Substitutions in a nanobody against Streptomyces NirD

The starting design was a 126-residue nanobody modelled against strands and an adjoining loop of NirD, the small subunit of nitrite reductase. All structures and outcomes were computed, and none was confirmed by experiment.

Target: MNTTTSGAVLQLLLGEDWLPICDRSALIPGRGVAALLPDGRQAALFVDRGGRTYAIDNRDPYSGAQVLSRGLTGTRDGRAFVASPLLKQCFDLETGRCLDDDAVAVTVYASRLAH

Starting design: DVQLVESGGGLVQAGGSLRVSCAASGRTFSNFVMGWFRQAPGKEREFVAAISWSSGTTYYADSVKGRFTISRDSAKNTVYLQMNSLKPEDTAVYYCAAAYSLLLGGDHIPDNADYWGQGTQVTVSS

Structure prediction before any mutation:
Amino acid sequence: MNTTTSGAVLQLLLGEDWLPICDRSALIPGRGVAALLPDGRQAALFVDRGGRTYAIDNRDPYSGAQVLSRGLTGTRDGRAFVASPLLKQCFDLETGRCLDDDAVAVTVYASRLAH
Amino acid sequence: DVQLVESGGGLVQAGGSLRVSCAASGRTFSNFVMGWFRQAPGKEREFVAAISWSSGTTYYADSVKGRFTISRDSAKNTVYLQMNSLKPEDTAVYYCAAAYSLLLGGDHIPDNADYWGQGTQVTVSS
């Protein structure tokens, strides 16, 4: 292939390794996408309007279903969140914590954009 | 590098079964996700099924769930897609893909795989 593109690649830290997941261009603000990872987990990937990327576990801890990438995103009190499409609980995209239940959180994957 | 070669496509009657294979070569796949995508004429390529190589965990598009089974044979570095209860809507070129992750499901999700096969035609007649 003769196309040489220096476009950013989203990487997630899985164990000790930064693994390439997708081109930044695969992420559209307001539209999450799920990724199957090598260890069998699914990450829900998001980008905000400012270009910041987020990655959380795709599993909704209340239902067990792999659906958080399909949730509606928003901002509450300056915090970016995703609302589960099944049960409507909101999860902070930076910390993984449920906004309405201090006892519940989802895993957050460390993410970065690399060239 | 990784090379992917599909085989097993063909013509089959609706309700029938077909198995397609993807032989992989080039290096060890322990950190890869492998999968199948398909593209019908005039349509965008769509996700069909994926398998995490090390864990064996699978995922399927809703349109094929319950009818298709993805599997792997680590000794042969080969991924299989067993397609049962085939419908005319399953007619497409089927592509094998590999990457550290594969983006799943949904309309218009961009393809993110690092490696692609040439594809194999599956035609389901009514």

Numbering is sequential along each chain, not by an antibody scheme. The binder's CDR3 lay along a target strand, with Leu102 and Leu104 making backbone hydrogen bonds to target Leu36 and Ala34. CDR2 met the target's Leu37 to Gly40 segment, and Val33 of CDR1 rested on target Leu36 and Leu37.

1. Changing leucine 102 to serine in CDR3 was predicted to weaken binding greatly. Leucine had paired its backbone with target Leu36, whereas the serine candidate could not be placed reliably. Serine offers the same backbone groups, so the nonpolar side chain may have helped seat the loop. The starting sequence remained the working design.

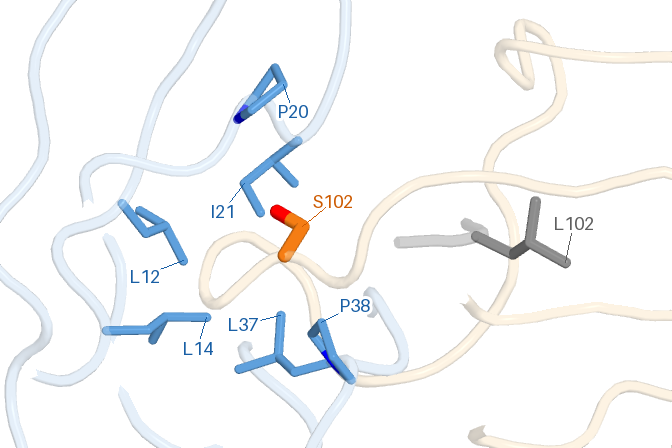
Leucine 102 (gray) to serine (orange), overlaid on the earlier pose, with target residues including Ile21, Leu37 and Pro38 in blue. Dashes in these pictures mark polar contacts in a single prediction; only those that persist from model to model count as bonds in the text.

2. Glycine 106 to aspartate, in CDR3, outperformed the working design in silico and was adopted. Neither residue held a steady target contact in this comparison, so the contacts did not explain the gain.

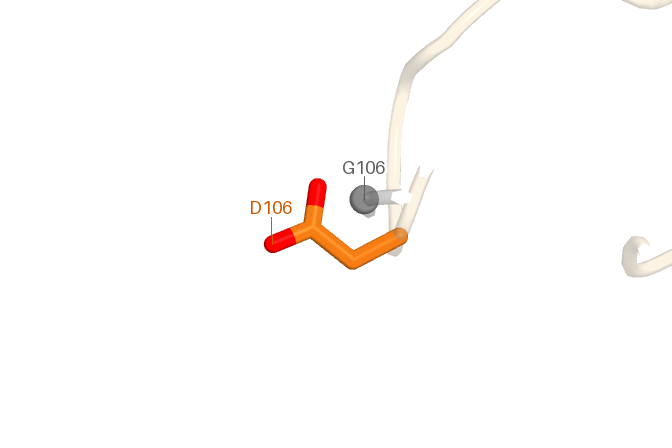
Glycine 106 to aspartate, with no target residue near enough to draw.

3. Serine 101 to alanine, in CDR3, was favored by the calculation and carried forward. Serine had touched target Ile21 and hydrogen-bonded to the backbone of target Leu36; alanine kept only the Ile21 contact. The hydroxyl seemed dispensable, perhaps because a methyl group better suited these nonpolar neighbors.

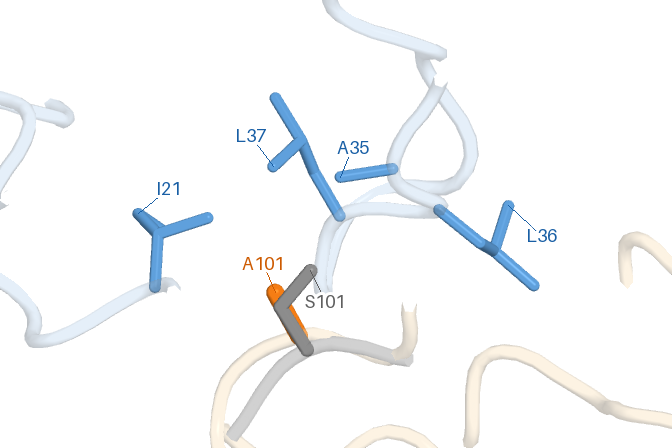
Serine 101 to alanine, beside target Ile21, Ala35, Leu36 and Leu37.

4. Leucine 102 to tryptophan underperformed in silico and was dropped. The backbone bond to target Leu36 survived, but binder Leu104 lost target Ala35, and binder Asn112 lost its hydrogen bond to the target's Ile21 backbone. The bulky ring may have shifted the rest of CDR3.

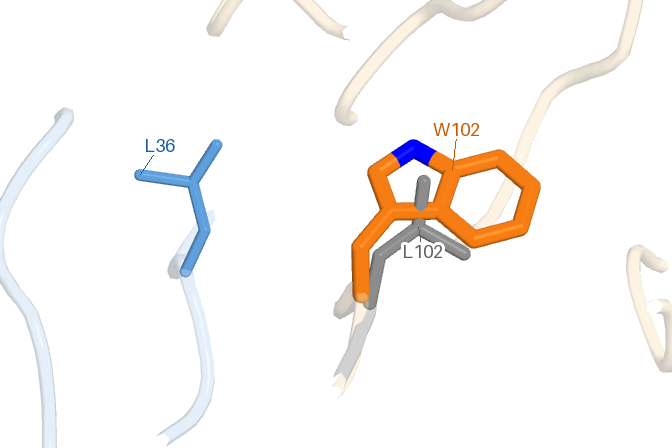
Leucine 102 to tryptophan, beside target Leu36.

5. The calculation disfavored leucine 103 to isoleucine in CDR3, so leucine stayed. It had covered target Cys22, Val33 and Ala35, while isoleucine reached only the first two. Branching nearer the backbone probably fitted this hydrophobic patch less well.

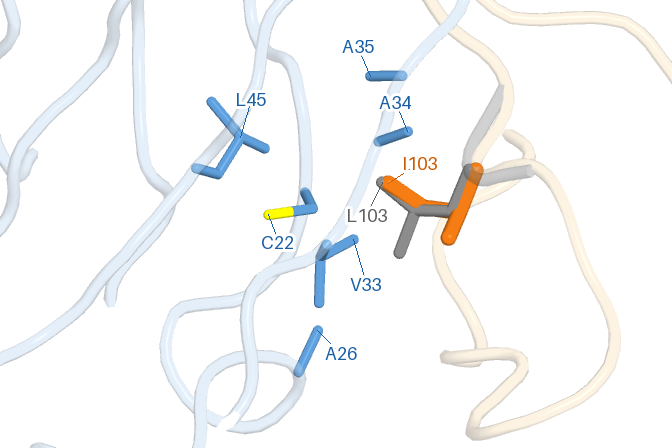
Leucine 103 to isoleucine, among target residues including Cys22, Val33 and Ala35.

6. Serine 52 to threonine and serine 55 to threonine in CDR2, with leucine 104 to isoleucine in CDR3, were predicted to strengthen binding, and all were retained. Position 52 traded hydrogen bonds to the backbone of target Pro38 and Gly40 for packing against Leu36 and Pro38. Thr55 settled on target Asp39, which serine had only grazed. Ile104 kept the backbone bond to target Ala34 and contact with Ala34, Leu36 and Gln42, but lost Ala35. The added methyl groups may have tightened the CDR2 fit, though no substitution could be credited alone.

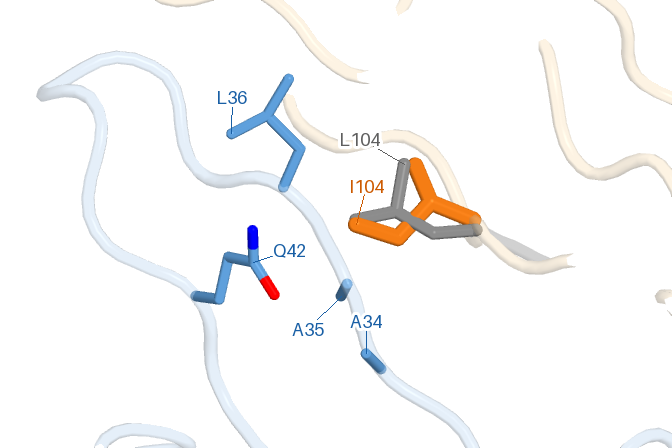
Leucine 104 to isoleucine, beside target Ala34, Ala35, Leu36 and Gln42.

7. A candidate combining valine 33 to methionine, alanine 101 to isoleucine and aspartate 106 to tyrosine underperformed by a wide margin in silico and was discarded. Binder Val33 had spanned target Leu36, Leu37 and Pro38; methionine held only Leu36. Ile101 reached beyond target Ile21 to Leu19, Leu37 and Pro38. Asp106 had by now formed a salt bridge with target Arg70, which neutral tyrosine replaced with packing. Binder Phe47 and Tyr59 gained contacts while Thr52, Thr55 and Thr57 each lost some, suggesting that the larger residues had displaced CDR2. Their separate effects were unresolved.

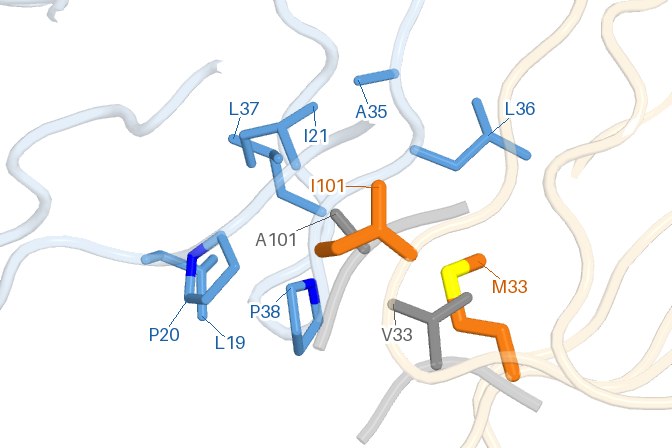
Alanine 101 to isoleucine and valine 33 to methionine, with target Leu19 to Ile21 and Ala35 to Pro38.

8. Together, asparagine 31 to isoleucine and valine 33 to methionine in CDR1 and threonine 57 to valine in CDR2 were strongly disfavored by the calculation. None was kept. Position 31 lost its faint touch on target Pro38, Met33 missed target Leu37, and Val57 only brushed target Gly40, where threonine had rested. Binder Tyr59 gained target Leu36, but Thr52, Ser54 and Thr55 lost contacts. Both Met33 candidates had thus disturbed CDR2, which cast suspicion on methionine without isolating it.

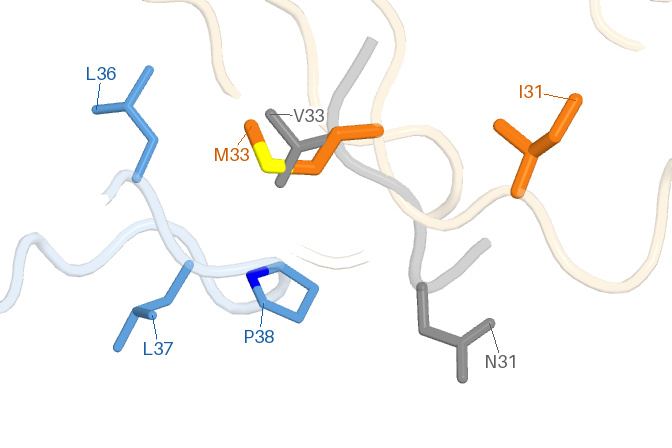
Valine 33 to methionine and asparagine 31 to isoleucine, with target Leu36, Leu37 and Pro38.

9. With leucine 102 to tyrosine, binding was predicted to weaken, and leucine remained. Backbone pairing with target Leu36 persisted, but binder Val33 lost target Leu37 and binder Pro110 lost target Ala26. Like tryptophan, this aromatic residue added no contact and appeared to unsettle others.

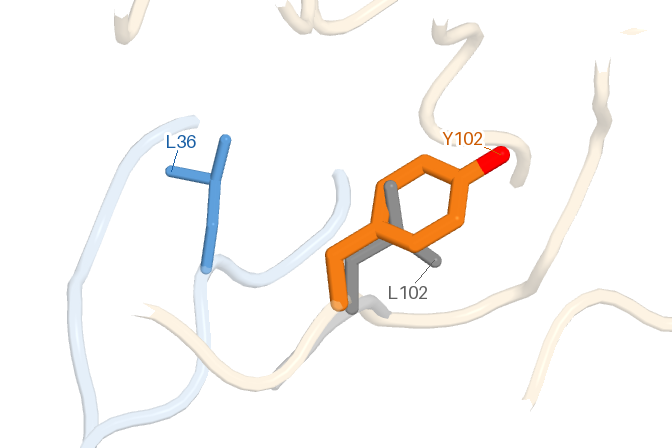
Leucine 102 to tyrosine, beside target Leu36.

10. Tyrosine 100 to phenylalanine, in CDR3, left the prediction essentially unchanged and was not adopted. Both rings lay against target Leu19 and Pro20, suggesting that the hydroxyl contributed little.

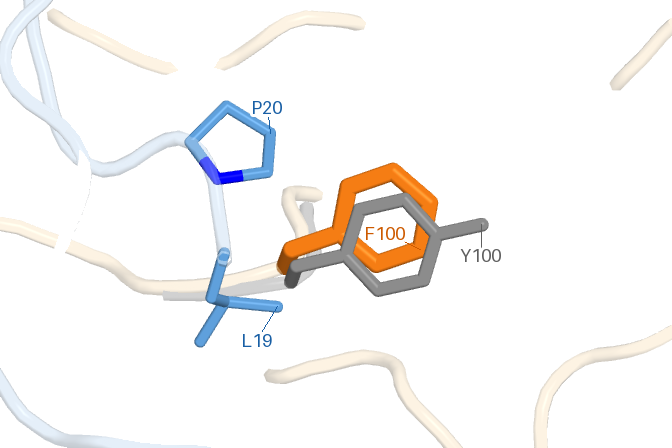
Tyrosine 100 to phenylalanine, beside target Leu19 and Pro20.

11. Valine 33 to asparagine, leucine 103 to isoleucine and aspartate 107 to glutamine were jointly predicted to weaken binding greatly and were set aside. Asn33 hydrogen-bonded to the backbone of target Leu36 and Leu37 but kept packing only with Leu36. Gln107, in CDR3, hydrogen-bonded to target Arg31, which aspartate had scarcely reached. Ile103 retained leucine's partners this time, so losing target Ala35 was not inevitable with isoleucine. Elsewhere, binder Tyr100 lost target Pro20, and Asn112 lost its bond to target Ile21. The new polar contacts apparently did not repay these losses, though blame could not be apportioned.

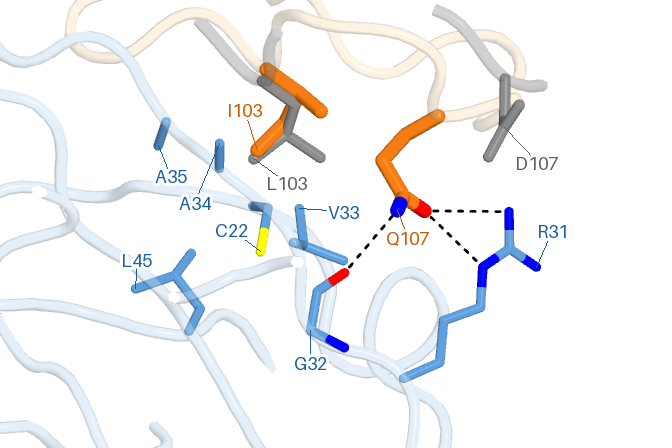
Leucine 103 to isoleucine and aspartate 107 to glutamine, with target residues including Cys22, Arg31, Val33 and Ala35.

12. Isoleucine 104 to methionine underperformed the working design in silico and was not retained. Methionine preserved the backbone bond and the contacts with target Ala34, Leu36 and Gln42, and added Ala35. The contacts did not account for the decline; ordering a more flexible side chain may have carried a cost.

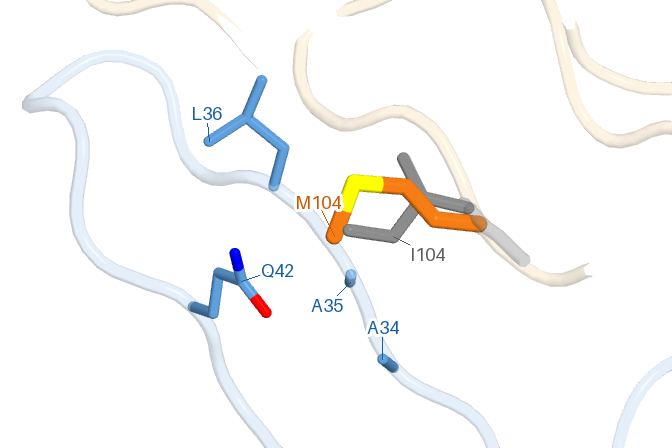
Isoleucine 104 to methionine, beside target Ala34, Ala35, Leu36 and Gln42.

13. Phenylalanine 32 to arginine, in CDR1, was favored by the calculation and entered the working design. Neither side chain consistently touched the target, although binder Ala101 gained contact with target Leu37. The benefit was presumably indirect.

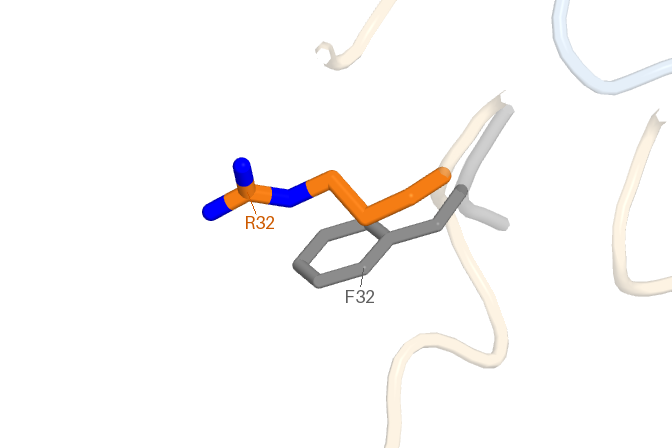
Phenylalanine 32 to arginine, with no target residue near enough to draw.

14. For glycine 105 to arginine in CDR3, the prediction was weaker binding, and glycine stayed. Glycine had made no steady contact, whereas arginine put a positive charge near target Arg70, making repulsion a plausible cause. Binder Ala101 also switched from target Leu37 to Ile21.

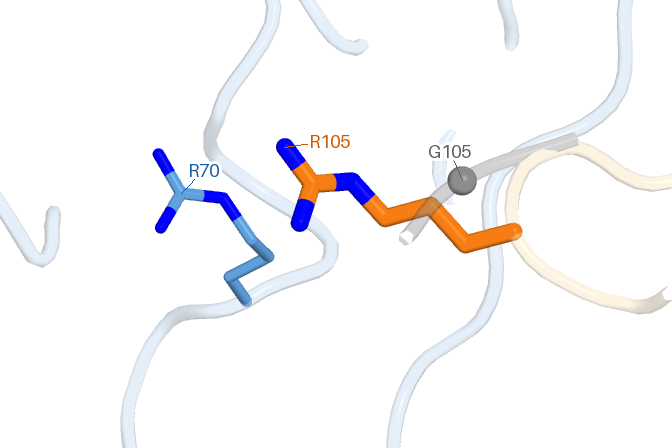
Glycine 105 to arginine, beside target Arg70.

15. Aspartate 114 to asparagine, late in CDR3, was disfavored by the calculation and left out. Neither residue engaged the target steadily, and binder Ala101 gained contact with target Ile21. These contacts left the result unexplained.

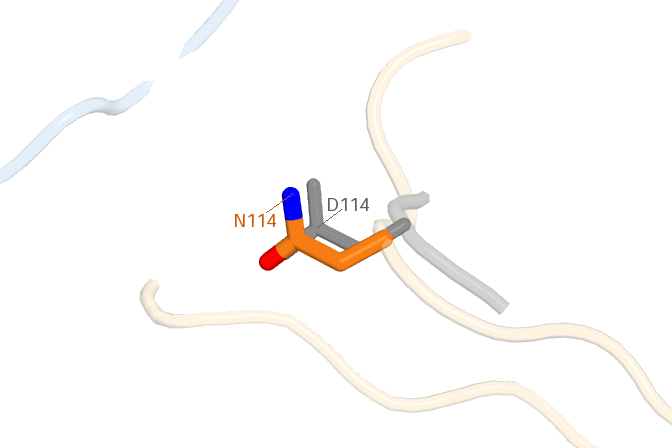
Aspartate 114 to asparagine, with no target residue near enough to draw.

The best design was candidate 13, which far outperformed the start in silico and had a confidently predicted interface. It carried the new residues Arg32, Thr52, Thr55, Ala101, Ile104 and Asp106.

Final design: DVQLVESGGGLVQAGGSLRVSCAASGRTFSNRVMGWFRQAPGKEREFVAAITWSTGTTYYADSVKGRFTISRDSAKNTVYLQMNSLKPEDTAVYYCAAAYALLIGDDHIPDNADYWGQGTQVTVSS

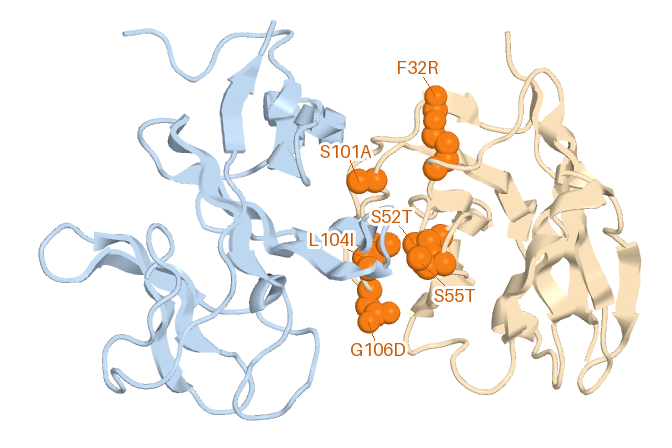
The final complex, with the target pale blue, the binder pale orange and side chains that differ from the start as orange spheres.

The predictions favored a binder whose backbone at 102 and 104 paired with target Leu36 and Ala34, surrounded by closely fitting nonpolar side chains. In CDR3, that meant an aromatic ring at 100, alanine at 101, leucine at 102 and 103, and a branched aliphatic residue at 104, with Pro110 against target Ala26 and Asn112 bonded to target Ile21. The target's Leu36 to Gly40 stretch was best covered by compact binder residues: Val33, Thr52, Ser54, Thr55 and Thr57. Near target Arg70, the calculation preferred aspartate at 106 and disfavored arginine at 105. Binder Arg32 and Asp114 were also preferred, for unclear reasons. The changes to avoid were serine or large aromatics at 102, isoleucine at 103, methionine at 104 and, on evidence from combined substitutions only, methionine or asparagine at binder position 33.